Designing a nanobody against a HigA family antidote protein

The target is a bacterial addiction module antidote protein of the HigA family: MTVIIRKRRPTAPGEILIESILRPRGISISRFAEAVGCSRKHMSDIVNGKVRVEGNMAARIGKVLGTSAQVWINLQAAVDGFEAERAMRRWKPRMTFPPMDQAA

The starting nanobody, numbered sequentially along its chain: QVQLQESGGGLVQPGGSLRLSCAASGRIGPYTSSSWFRQAPGKEREFVATALWHGNITFYADSVQGRFTVSRDNAKNTVYLQMNSLKPEDTAVYYCAIFQKTDHGKGQRYWGQGTQVTVSS

The predicted pose of the binder on its target:
Amino acid sequence: MTVIIRKRRPTAPGEILIESILRPRGISISRFAEAVGCSRKHMSDIVNGKVRVEGNMAARIGKVLGTSAQVWINLQAAVDGFEAERAMRRWKPRMTFPPMDQAA
Amino acid sequence: QVQLQESGGGLVQPGGSLRLSCAASGRIGPYTSSSWFRQAPGKEREFVATALWHGNITFYADSVQGRFTVSRDNAKNTVYLQMNSLKPEDTAVYYCAIFQKTDHGKGQRYWGQGTQVTVSS
């Protein structure tokens, strides 16, 4: 039997946050929400993948954890790119401008 | 499937150094993380360090900041914990853990079996 493995959705920044940082360090969702200045529900939605980590929230997370905002922005961008390519699978360009190689 | 094996523990005097290794035998995909934990007798397992492989970012517990360093050798599929300026309170069993998505799309945490570090004069 041939198993077809499709490219999987990248790990969301919220999943990295909860599984790689908060849970290992014993930081509750409530305490982290307080630290970044959002509701517990909003933070819960982030770690459960229901809400994106946008630039403002990425910066707050970075300040609280001592990272750049770019770390969190990049993680979200991977998810956004995956979703955009899936959403545009059936979209067809009306024309293209492919690279042109110089003939010798 | 990822399987982990820690090594490099042992007995060392205060002020000494050890380097722990965590060899992973599975394919490690992008956006995974590696963590070190430790557990002293009679205490709960506590966080030591986490490395996010994407972005090359590391977090340390306050008690080890500046003394411990996480690194990796992707060719050997191995994560290291360099422990310098060791203190008796660092005595514990040290565990390596990896978090990554599986082929089935769910995140999974894998643990090693631990390696003993004893800091005693």

All structures and binding effects described here are computed predictions, not measurements.

Problem: In the nanobody's CDR3, G107 grazes target E15, while R109 forms a salt bridge and a backbone hydrogen bond with target E19. For predicted binding, is G107R/R109K an upgrade or a downgrade?

Solution: A large downgrade, so the starting design stays. No reliable pose emerges. Arginine may not fit where glycine sat, though the mutations are not tested separately.

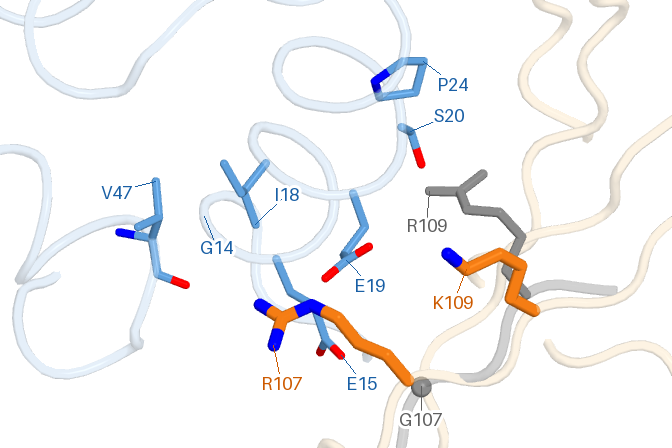
G107R/R109K laid onto the earlier pose near target E15 and E19, with old side chains gray, new ones orange and target residues blue. Throughout, dashed lines are the polar contacts of just the one model drawn; only those that persist from model to model count as bonds in the text.

Problem: In CDR2, T50 hydrogen-bonds to the backbone of target S20, and F59 rests on target I21, L65 and T67. How does T50H/F59E compare with the starting design in predicted affinity?

Solution: It falls far short and is dropped. The model cannot place it confidently. A charge on that largely hydrophobic patch is probably costly, and histidine may crowd position 50.

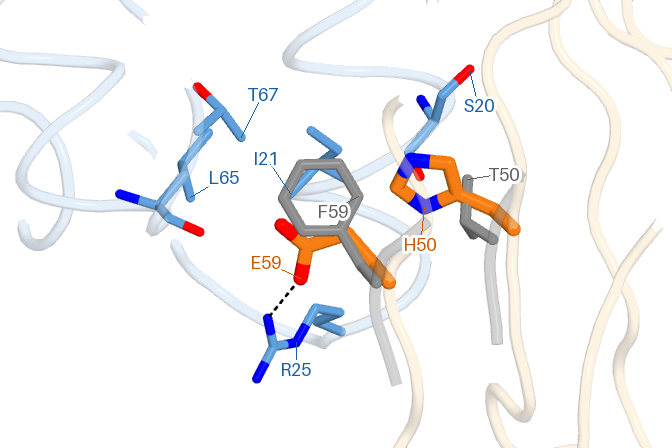
T50H/F59E with target S20, I21, L65 and T67.

Problem: T50 lies against target S20, while CDR3's G105 makes no lasting contact. Predicted verdict on T50I/G105S?

Solution: Detrimental, and it is discarded. The pose is again uncertain. Isoleucine lacks threonine's hydrogen-bonding hydroxyl, which may explain the loss.

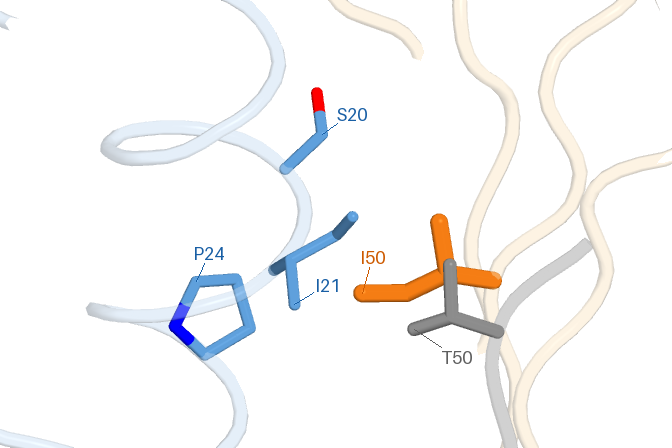
T50I with target S20, I21 and P24.

Problem: In CDR2, L52 touches target I16, and G55 has no stable partner. Is L52V/G55I predicted to make a better or a worse binder?

Solution: A much better binder, and it becomes the best design so far. V52 settles on target S20 and I21, and I55 covers target V71 and L75. Nearby, the nanobody's H54 picks up target I16, while its I57 leaves target V71. Fuller coverage of this hydrophobic helical surface is the likely benefit.

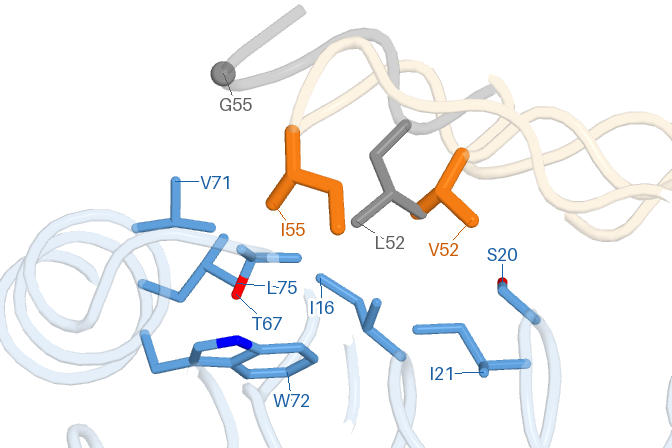
L52V/G55I with target I16, S20, I21, V71 and L75.

Problem: CDR2's H54 now touches target I16, and CDR3's F99 lies against target E15 and E19. What is the predicted binding consequence of H54V/F99Y?

Solution: Improvement, and both mutations are kept. V54 stays on target I16, while Y99 preserves the ring's packing and adds a hydrogen bond to target E15. Each plausibly suits its neighbor: a nonpolar group beside isoleucine, a hydroxyl beside glutamate.

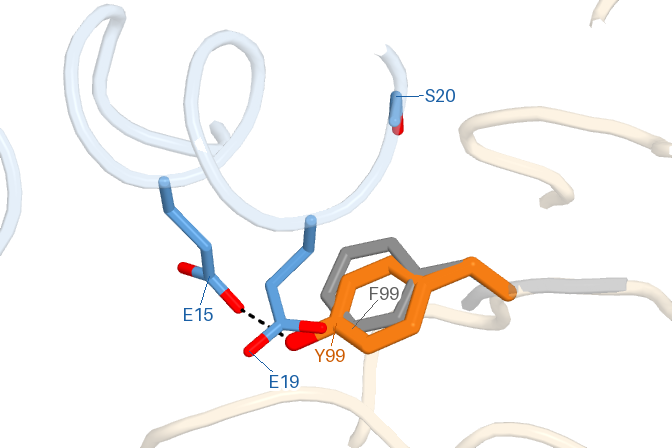
F99Y with target E15, E19 and S20.

Problem: CDR1's T32 brushes target T11, I16 and S20, and CDR3's K106 brushes target E15. Is T32I/K106R a predicted upgrade or downgrade?

Solution: An upgrade, and both carry forward. I32 nestles against target T11. R106 lies on target E15, forms a salt bridge with E19 and hydrogen-bonds to the V47 backbone. The nanobody's K101 also gains hydrogen bonds to target T11 and the R9 backbone. Any of these could contribute.

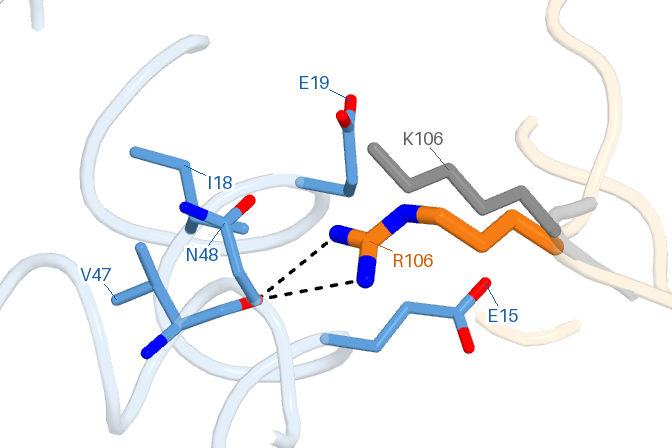
K106R with target E15, E19 and V47.

Problem: CDR1's P30 rests on target R8, with which CDR3's D103 forms a salt bridge. How does P30E/D103E compare with the best design so far in predicted affinity?

Solution: It matches closely and is not adopted. E30 only skims target R8, and E103 has no persistent contact. That salt bridge appears dispensable.

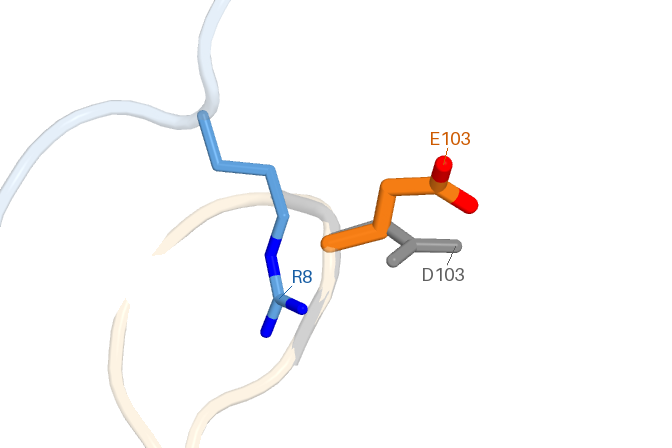
D103E with target R8.

Problem: In CDR3, T102 grazes target R8, and R106 reaches target E15, E19 and V47. Predicted verdict on T102D/R106K?

Solution: Neutral, so nothing changes. D102 still only grazes target R8, and K106 loses the arginine's contacts. The nanobody's K101 shifts into a salt bridge with target E15, perhaps compensating. R106 thus looks less important than its contacts suggest.

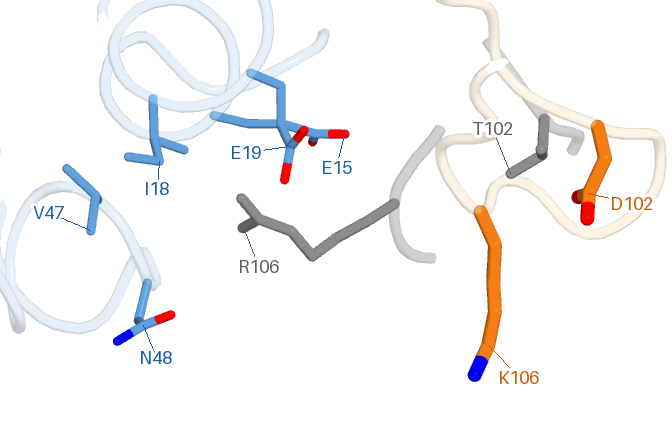
T102D/R106K with target E15, E19 and V47.

Problem: F59 sits on target I21, R25 and L65, and Y99 hydrogen-bonds to target E15. Is F59N/Y99K predicted to make a better or a worse binder?

Solution: A much worse binder, and it is set aside. N59 hydrogen-bonds to target R25 but abandons I21 and L65, while K99 forms a salt bridge with target E15. The new polar contacts apparently cannot replace two aromatic rings.

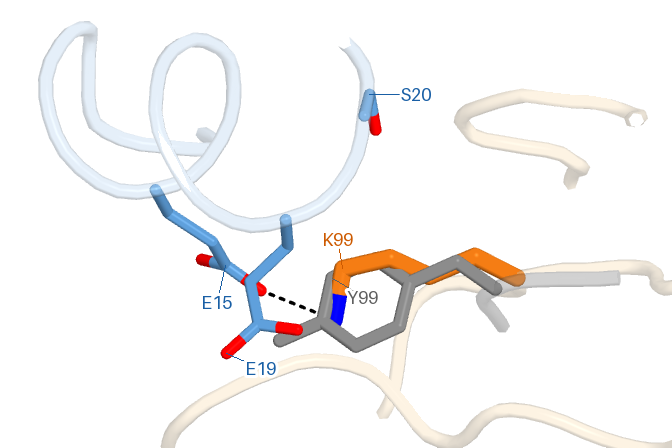
Y99K with target E15, E19 and S20.

Problem: CDR1's S33 hydrogen-bonds to target S20, and I55 covers target V71 and L75. What is the predicted effect of S33R/I55V on binding?

Solution: Decline, a steep one, and the pair is dropped. R33 bonds to target S20 and the E19 backbone, and V55 touches target I16, V71 and W72. But the pose shifts, and framework residues F37 and F47 lose their hold on the target's P24–R25 stretch. The long arginine may be prying the nanobody out of place.

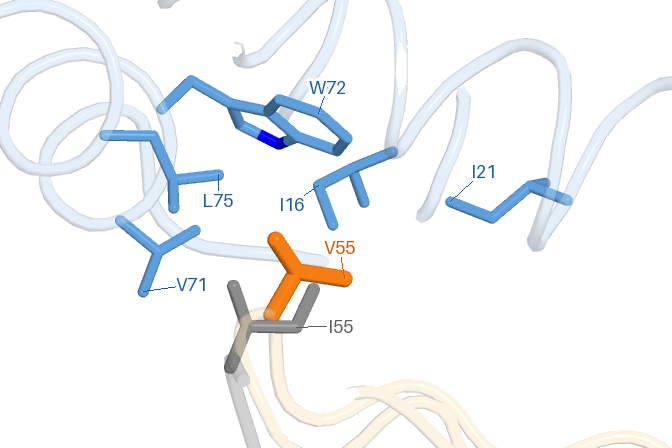
I55V with target I16, V71, W72 and L75.

Problem: F59 contacts target I21, R25 and L65, while R109 pairs with target E19 but sits near the like-charged target R23. Is F59Y/R109L a predicted upgrade or downgrade?

Solution: Neither; a sideways move that is not kept. Y59 retains the packing and hydrogen-bonds to the target's L65 backbone, while L109 disengages. Losing attraction and repulsion together may balance out. This tolerance points toward G107R as the trouble in the first round.

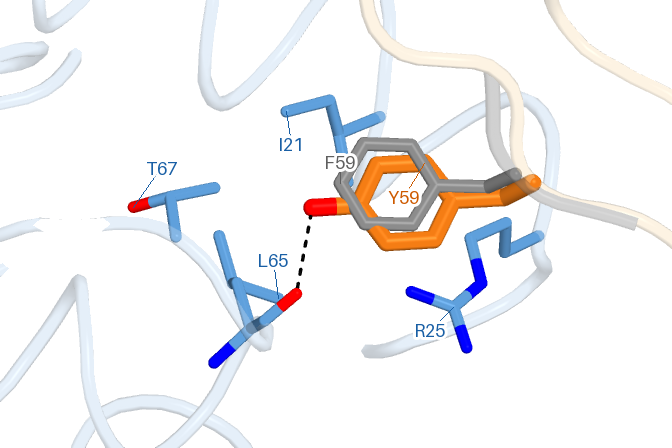
F59Y with target I21, R25 and L65.

Problem: T50 bonds to the target's S20 backbone and touches its P24, while K101 engages target R8, R9 and T11. How does T50L/K101S compare with the best design so far in predicted affinity?

Solution: It falls short and is discarded. L50 touches target R25 instead, S101 holds only a hydrogen bond to target R8, and framework F47 slips off target P24. Lost hydrogen bonds at either position could be responsible.

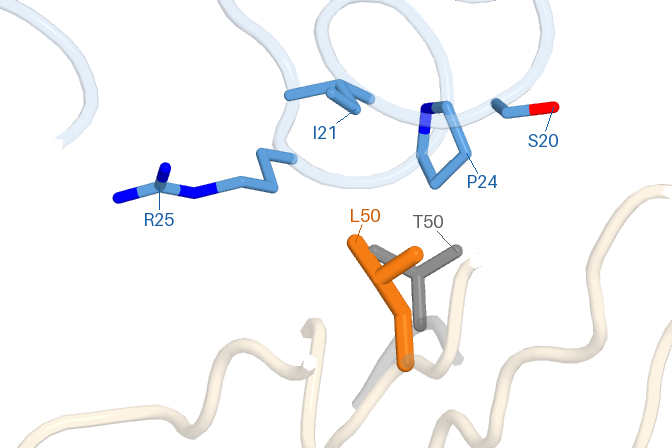
T50L with target S20, P24 and R25.

Problem: D103 forms a salt bridge with target R8, and R106 forms one with target E19. Predicted verdict on D103W/R106N?

Solution: Neutral, and the best design so far stands. W103 lies against target R6 and R8, and N106 against target E15. Neither salt bridge seems essential, perhaps because water competes for such charges.

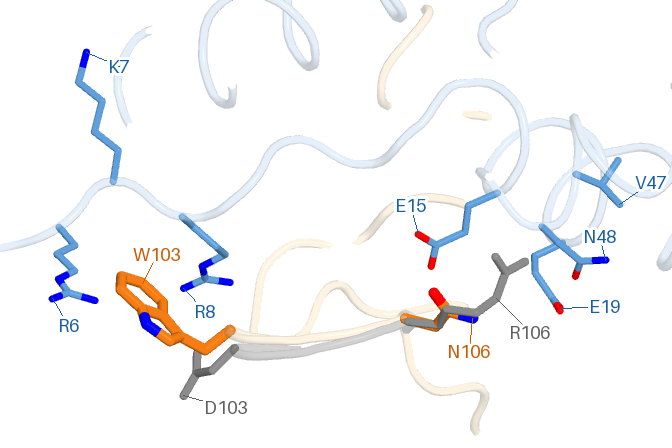
D103W/R106N with target R6, R8, E15 and E19.

Problem: T50 hydrogen-bonds to the target's S20 backbone, and Y99 to target E15. Is T50D/Y99I predicted to make a better or a worse binder?

Solution: A worse binder, so it is not retained. D50 makes only glancing contacts, I99 keeps only target E19, and the nanobody's K101 and R106 lose polar contacts. Threonine's compact hydroxyl and tyrosine's ring both seem hard to replace.

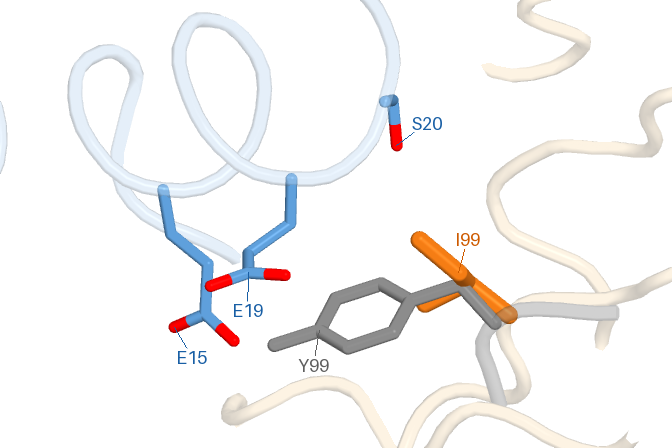
Y99I with target E15, E19 and S20.

Problem: In CDR1, S33 bonds to target S20, and S35 brushes target P24. What is the predicted binding consequence of S33R/S35R?

Solution: Decline, and a large one, so both are dropped. No dependable pose is found. Two arginines probably overfill the space the serines occupied.

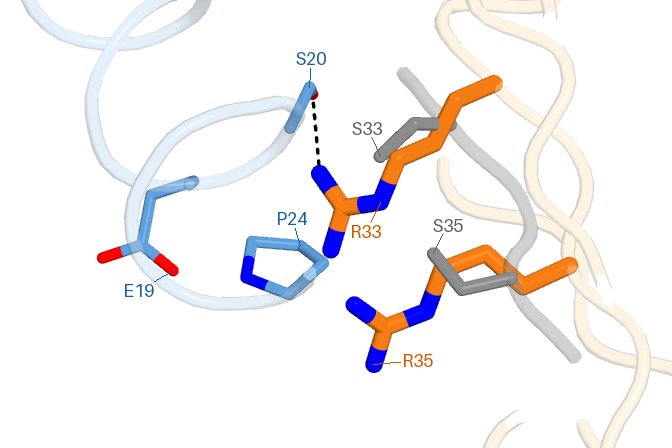
S33R/S35R with target E19, S20 and P24.

Problem: I32 rests on target T11, and S33 on target S20. Is I32Y/S33R a predicted upgrade or downgrade?

Solution: A large downgrade, also discarded. Y32 finds no lasting partner. R33 bonds to target E19 and S20, but the pose shifts and framework F37 and F47 let go again. Arginine at 33 is the likely cause, since all three variants carrying it fare far worse.

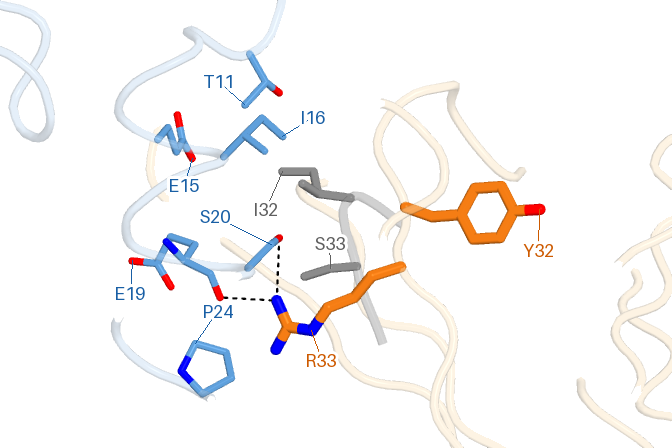
I32Y/S33R with target T11, E19 and S20.

Problem: S33 hydrogen-bonds to target S20, and F59 lies on target I21, R25 and L65. How does S33G/F59Y compare with the best design so far in predicted affinity?

Solution: It matches closely and is not adopted. G33 only skims target S20, and Y59 again bonds to the target's L65 backbone. Small size seems to matter more at 33 than the hydroxyl does.

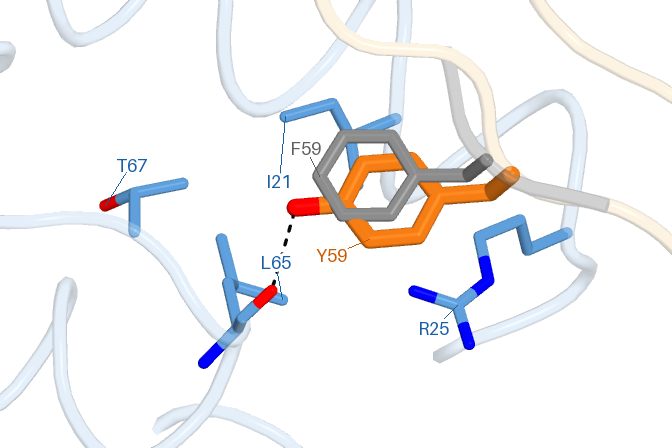
F59Y with target I21, R25 and L65.

The best design overall carries T32I/L52V/H54V/G55I/F99Y/K106R. It has a confidently modelled interface and is predicted to bind far better than the start: QVQLQESGGGLVQPGGSLRLSCAASGRIGPYISSSWFRQAPGKEREFVATAVWVINITFYADSVQGRFTVSRDNAKNTVYLQMNSLKPEDTAVYYCAIYQKTDHGRGQRYWGQGTQVTVSS

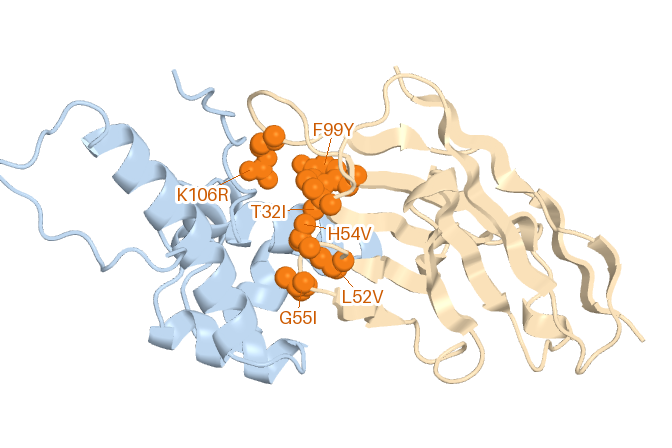
The final complex, with the target pale blue, the nanobody pale orange and side chains that differ from the start as orange spheres.

The predictions favor a nanobody that covers the target's hydrophobic surface: valines at 52 and 54 against target I21 and I16, isoleucine at 55 against target V71 and L75, and phenylalanine or tyrosine at 59 against target I21 and L65. They also favor keeping I32 on target T11 and framework F37 and F47 on target P24. Around target S20, they prefer threonine at 50 and a small residue at 33. In CDR3, they favor Y99 against target E15 and E19, and probably K101 and G107, while the salt bridges from 103, 106 and 109 look optional.

Because mutations come in pairs, these individual preferences are inferences. The predictions argue against bulk at 33, and possibly at 35 and 107, against replacing T50, and against trading the rings at 59 and 99 for nonaromatic side chains, even when new polar contacts result.